Designing a minibinder against a bacterial DUF86 domain-containing protein

This site posed the problem of covering a largely hydrophobic helical surface while accommodating the acidic side chains around it. The starting design, a 68-residue minibinder, met it with two helices. All structures and outcomes were computed rather than measured, with each swap's effect inferred from how a prediction rated the interface.

Target sequence: MKSNKTYLQHILEMISRIESATSGGKDAFVGSALHQDAVLRNLHTMTETTQRLSADFKKSNPEIEWATLAAFRNVLVHDYLGIDIEVVWAVVTKDIPDFKGKISKILSDLA

Starting binder: MFPFMLEFIISQIPKLMEELEEEEEEEEEGAGEGEERERARRRIERIEEILEDQVKALVEVLRERRSQ

Modelled complex:
Amino acid sequence: MKSNKTYLQHILEMISRIESATSGGKDAFVGSALHQDAVLRNLHTMTETTQRLSADFKKSNPEIEWATLAAFRNVLVHDYLGIDIEVVWAVVTKDIPDFKGKISKILSDLA
Amino acid sequence: MFPFMLEFIISQIPKLMEELEEEEEEEEEGAGEGEERERARRRIERIEEILEDQVKALVEVLRERRSQ
């Protein structure tokens, strides 16, 4: 049985992998199928991990929009559409830092 | 909130609808070939299931925002 703390640590680890795959900048990311695949895989696993968090935990942390994360995960598992890599870049560089900050604060408060 | 995740989610609906129209056109062109028509039907059903899931997910996002 895994705890909410363990899941939060996994989320931060997956974010760290996403950051590594995008650290070379936008042009490098757009030109690298390998880094794009790594980002998409870690985004999928990250959002799936958020679904393991308890209902009580999510209810206690409403500053995170859990329904949007779940809906985003659903898009990532349906492999029927061309992925707009420009929007993925925006998710990684704009949405993810905000999410990381919120997860980091929650994890710090548990310590 | 996640404005770019939401943009990504919303942008998929027109793409799914366009794909559905293309598959429906292919099914009509394949009329009279049972196995190919059946494969087209299964793809159409899968796209419809994805659309239903996406609409349900968006409704849940809206409900969560109202409870804020």

Each candidate was made from the best design so far, the incumbent, and compared with it. Swaps always refer to the binder.

The first candidate combined E19A and R46D. Binder Glu19 had grazed target Tyr80 and Leu81, while Arg46 lay against Tyr80. Judged against the incumbent, the pair conferred no appreciable change in predicted binding and was not kept. Ala19 made no steady contact and Asp46 only brushed Tyr80, suggesting that this edge contributed little.

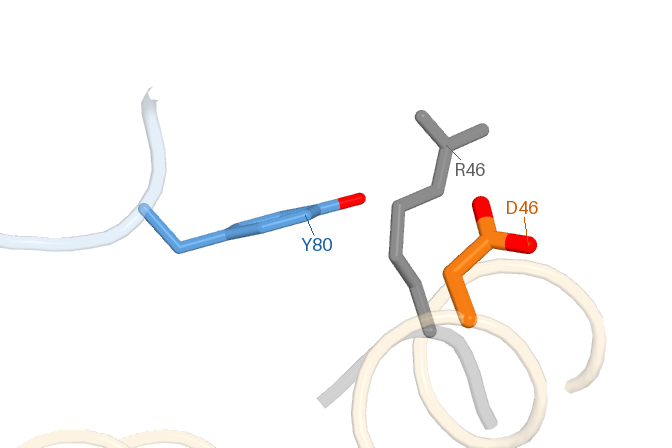
R46D beside target Tyr80, with the old side chain gray, the new one orange and target residues blue. Each close-up shows one of several predicted models, with close polar atoms joined by dashes; only those that persist from model to model count as bonds in the text.

F2L replaced a ring that rested on target Ile64, Glu65, Thr68, Leu69, Asp95 and Phe99. Following the swap, the modelled complex was about equally stable, and the incumbent stayed. Leu2 lost Ile64 and Phe99 but held the middle of the patch and hydrogen-bonded to Glu65 through the backbone. An aromatic ring was apparently not essential.

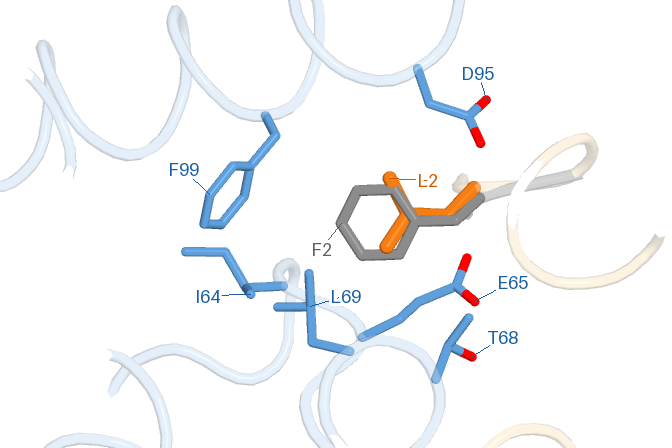
F2L among target Ile64, Glu65, Thr68, Leu69, Asp95 and Phe99.

F4Y came with R46Y. Binder Phe4 packed against target Ala90, Val91, Lys94 and Asp95, with a backbone hydrogen bond to Asp95, and Arg46 touched Tyr80. Predicted affinity was maintained, so neither was adopted. Both tyrosines reproduced the old contacts, and a new hydrogen bond from binder Glu19 to Tyr80 brought no evident benefit.

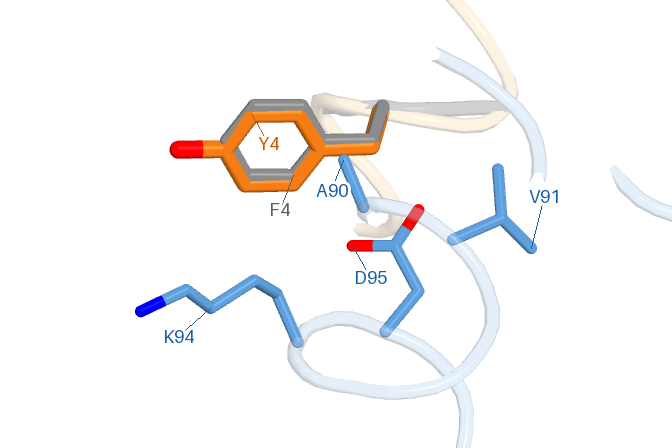
F4Y beside target Ala90, Val91, Lys94 and Asp95.

Next came M5F, E60R and V61T. Binder Met5 lay against target Leu69, Phe72 and Val91 and made a backbone hydrogen bond to Asp95. Glu60 grazed Ala67, and Val61 sat on Ala67 and Thr68. The set hurt predicted binding severely, leaving no reliable pose. A rigid ring may have fitted poorly where flexible methionine had been, or threonine may have been too polar, but the effects could not be separated.

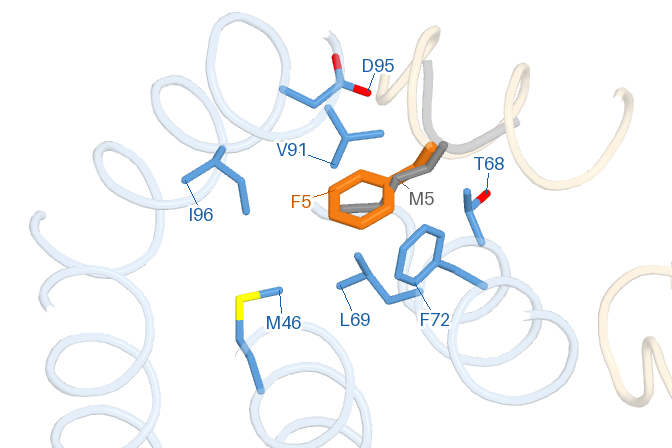
M5F amid target Met46, Thr68, Leu69, Phe72, Val91, Asp95 and Ile96.

V61F alone changed the valine resting on target Ala67 and Thr68. Against the incumbent, it conferred greatly diminished predicted binding, again without a dependable pose. The binder's second helix probably ran too close to the target here to admit a ring.

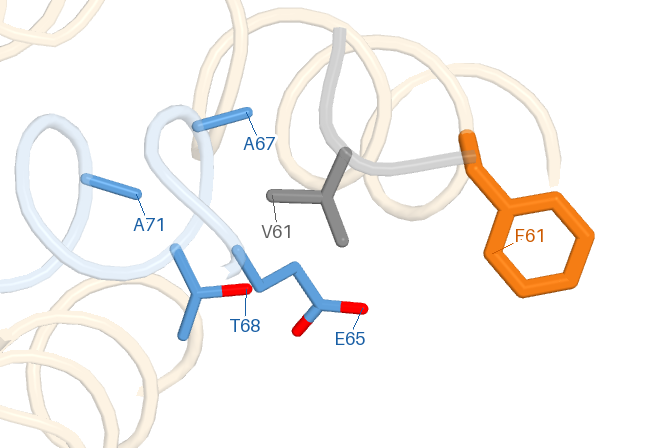
V61F laid onto the earlier design's pose, near target Glu65, Ala67, Thr68 and Ala71.

F2Y was paired with Q12M. Binder Phe2 occupied the patch around target Leu69 and Phe99, and Gln12 touched Val75 and Leu81. Following these swaps, the modelled complex was less stable. Met12 additionally reached Ile83, but Tyr2 lost Ile64, and binder Glu64 lost its hydrogen bond to the Ala67 backbone. The tyrosine hydroxyl may have suited that greasy patch poorly, though Q12M could also have been responsible.

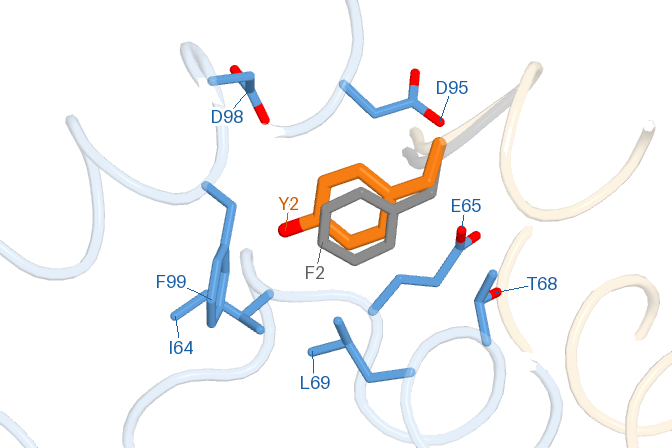
F2Y with target Ile64, Glu65, Thr68, Leu69, Asp95, Asp98 and Phe99.

Another candidate carried F4M, R46H and E64A. Binder Phe4 lay by target Val91 and Lys94, Arg46 touched Tyr80, and Glu64 hydrogen-bonded to the Ala67 backbone. Computed affinity held roughly level, and the incumbent remained. Met4 and His46 kept their predecessors' contacts, whereas Ala64 hardly reached Ala67. That hydrogen bond therefore seemed dispensable.

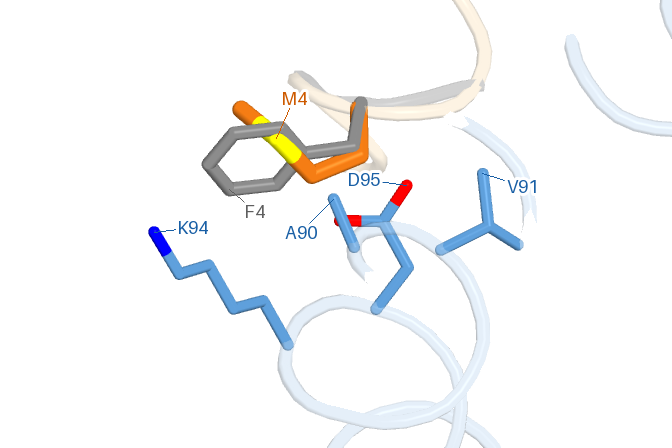
F4M against target Ala90, Val91, Lys94 and Asp95.

P3Y, E7V and E64N were tried together. Binder Pro3 and Glu7 only skimmed target Asp95 and Val87, respectively, while Glu64 bonded to Ala67. The combination hurt predicted binding badly, and no trustworthy pose emerged. Since alanine had been tolerated at 64, the lost bond was an unlikely explanation. The other swaps might have disturbed the start of the first helix.

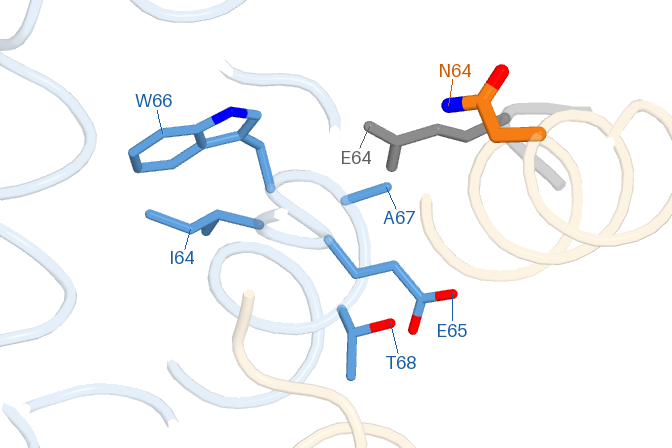
E64N laid onto the earlier design's pose, beside target Ile64, Glu65, Trp66, Ala67 and Thr68.

F2W enlarged the ring lying against target Ile64, Leu69 and Phe99. Relative to the incumbent, it conferred essentially no change in predicted binding and was set aside. Trp2 kept all the old contacts and added a hydrogen bond to Asp98. There was evidently room for a larger side chain, but no clear reward.

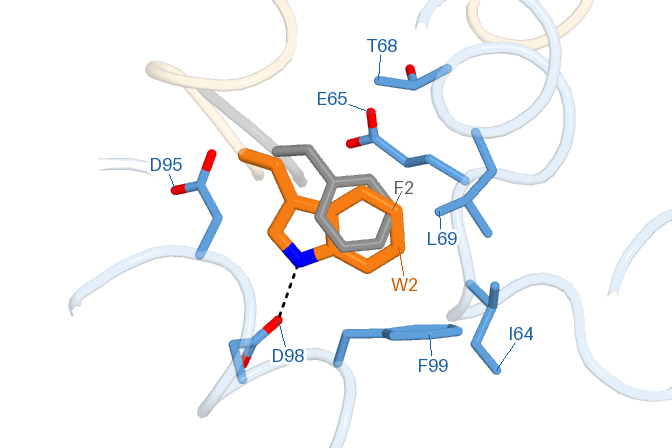
F2W among target Ile64, Glu65, Thr68, Leu69, Asp95, Asp98 and Phe99.

E19D and R65K each preserved a charge. Binder Glu19 grazed target Tyr80 and Leu81, and Arg65 formed a salt bridge with Glu65. Following the pair, the complex was predicted to be far less stable, with no credible pose. Lysine may have been unable to reproduce arginine's reach and geometry. Alternatively, aspartate, a poorer helix former than glutamate or alanine, may have unsettled the first helix.

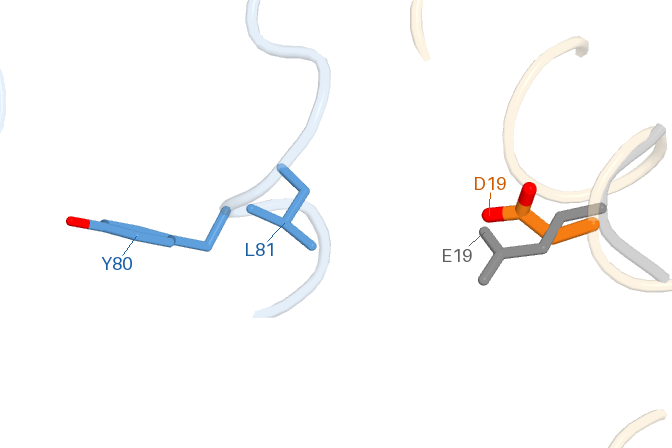
E19D near target Tyr80 and Leu81.

M1S, S11Q and I50V followed. Binder Met1 touched target Glu65, Ser11 had no steady partner, and Ile50 lay on His78 and Tyr80. Predicted affinity increased, and this candidate became the incumbent. Ser1 made only glancing contacts, Val50 kept His78 alone, and Gln11 packed against Asp84 and hydrogen-bonded to it. The longer amide's reach to that carboxylate was a plausible source of the gain, although it was never isolated.

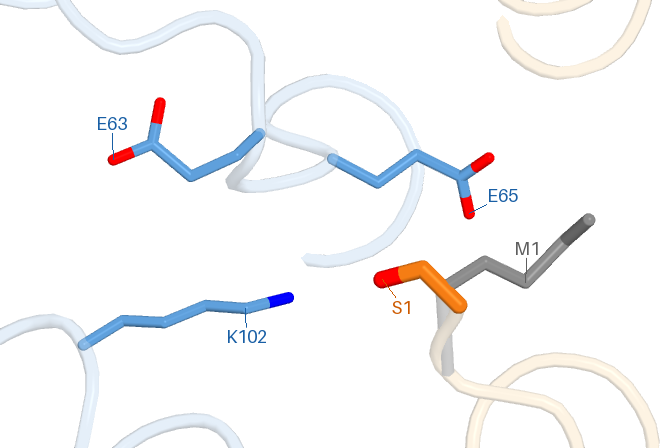
M1S near target Glu63, Glu65 and Lys102.

The next swaps were F2N, E7V and L16E. In the new incumbent, binder Phe2 covered the patch around target Leu69 and Phe99, Glu7 rested on Val87, and Leu16 had no steady contact. Together they hurt predicted binding greatly and left the pose uncertain. Small, polar asparagine would have covered the hydrophobic patch poorly, but E7V had now appeared in two such collapses and was also suspect.

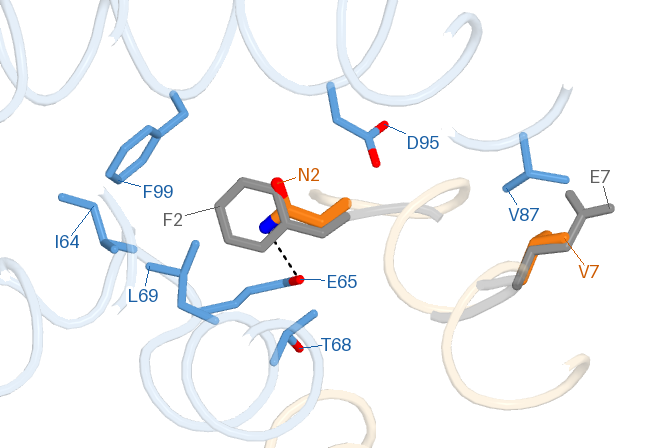
F2N and E7V with target Ile64, Glu65, Thr68, Leu69, Val87, Asp95 and Phe99.

I9V came with I47L. Binder Ile9 packed against target Ala71, Phe72 and Val75, while Ile47 had no steady target contact. Judged against the incumbent, the pair conferred improved predicted binding and was carried forward. Val9 kept the same partners, and Leu47 remained off the interface. The contacts did not explain the gain, which might have reflected a closer fit or better packing within the binder.

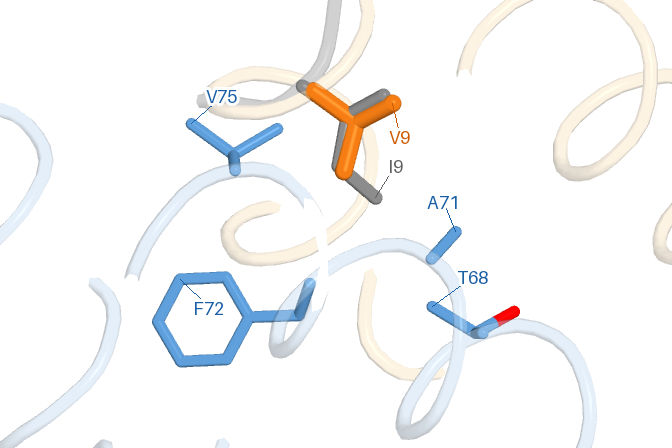
I9V beside target Thr68, Ala71, Phe72 and Val75.

E7R, Q11L and R65Q altered binder residues that touched target Val87, hydrogen-bonded to Asp84 and formed a salt bridge with Glu65, respectively. Following these swaps, the modelled complex was less stable, and they were dropped. Each new side chain barely reached the old partner. Losing both polar links to target carboxylates was a likely cause, though neither loss was tested alone.

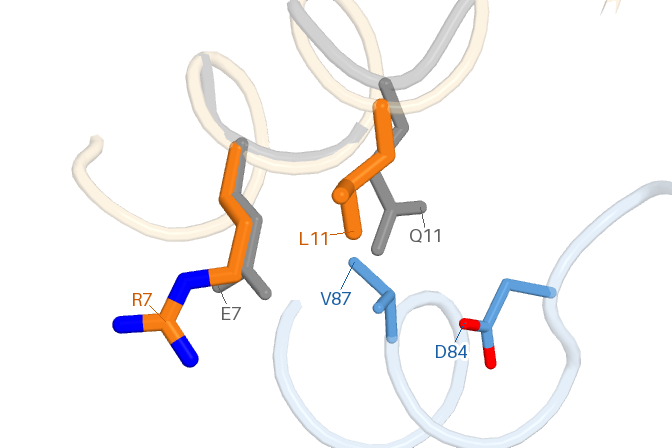
Q11L and E7R near target Asp84 and Val87.

P14Q replaced a proline in the binder's first helix that made no steady target contact. Predicted affinity increased, and the candidate became the incumbent. Gln14 did not engage the target either, but binder Glu19 now packed against Leu81. Proline lacks the backbone NH needed for helical hydrogen bonding, so its removal probably let the helix sit more regularly along the site.

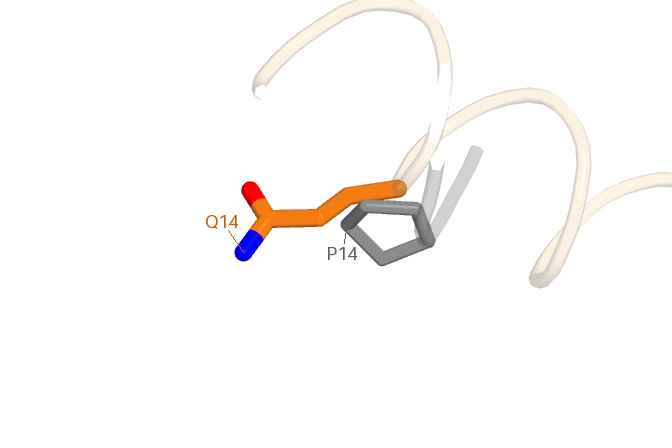
P14Q, with no target residue close enough to be drawn.

F4Y then returned on its own, at the ring lying against target Ala90, Val91, Lys94 and Asp95. It did not appreciably change predicted binding and was not kept. Tyr4 preserved those contacts and the backbone hydrogen bond, suggesting that the hydroxyl was accommodated without adding anything.

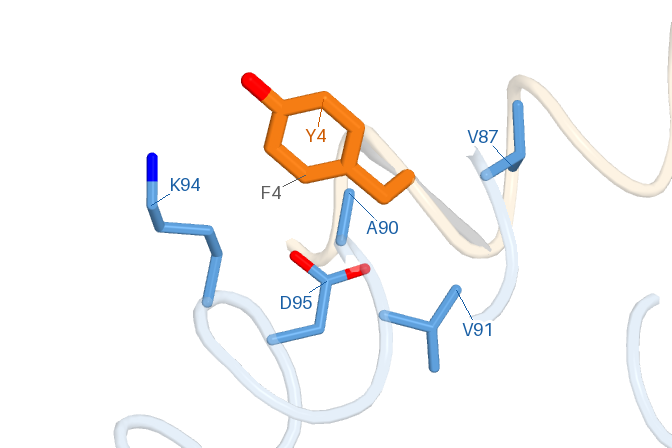
F4Y with target Val87, Ala90, Val91, Lys94 and Asp95.

F2Y was combined with P3N. Binder Phe2 again reached from target Ile64 to Phe99, while Pro3 skimmed Asp95. Against the incumbent, the pair conferred diminished predicted binding. Asn3 gained a backbone hydrogen bond to Asp95, but Tyr2 lost Ile64, and binder Arg65 no longer packed on Glu65. This second decline with F2Y cast suspicion on the hydroxyl, since leucine had lost Ile64 without penalty, but both declines involved a second swap.

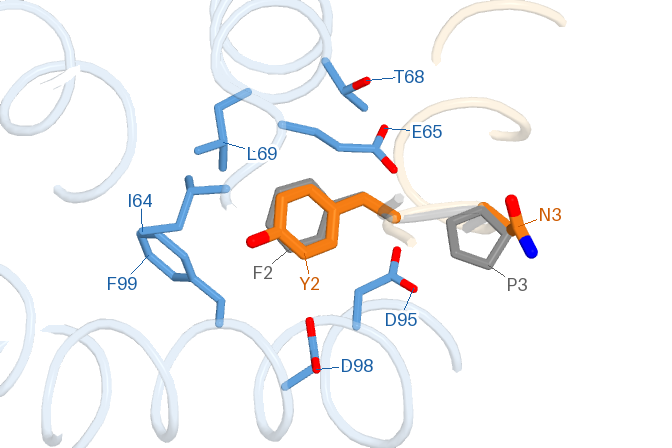
F2Y and P3N with target Ile64, Glu65, Thr68, Leu69, Asp95, Asp98 and Phe99.

The best design overall carried M1S, I9V, S11Q, P14Q, I47L and I50V. Its interface was confidently modelled, and it was predicted to bind far better than the start.

Final binder: SFPFMLEFVIQQIQKLMEELEEEEEEEEEGAGEGEERERARRRIERLEEVLEDQVKALVEVLRERRSQ

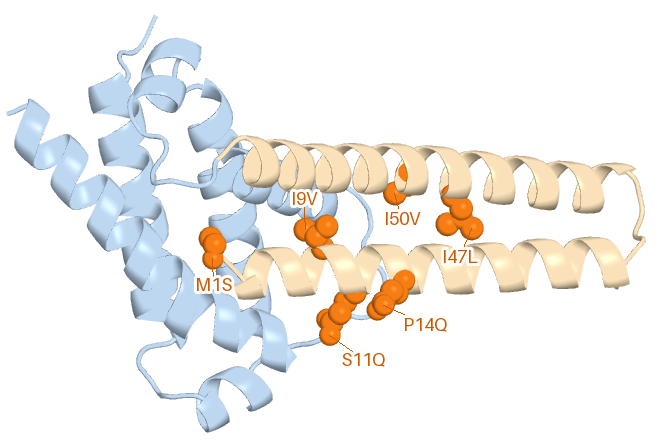
The final complex, with the target pale blue, the binder pale orange and side chains that differ from the start as orange spheres.

The predictions favored a hydrophobic face on the binder's first helix, with Met5, Phe8 and Val9 gathered around target Phe72, although Phe8 was never varied. Position 2 suited a large hydrophobe, whether phenylalanine, leucine or tryptophan, and position 4 accepted phenylalanine, tyrosine or methionine. On the second helix, compact Val61 fitted against target Ala67 and Thr68. At the acidic rim, the favored design paired binder Gln11 with target Asp84 and binder Arg65 with target Glu65, while position 46 was permissive.

The clearest things to avoid were a bulky ring at 61 and the mid-helix proline at 14. On the weaker evidence of combined swaps, the predictions also disfavored tyrosine or asparagine at 2, phenylalanine at 5, valine at 7, and giving up Gln11 or Arg65.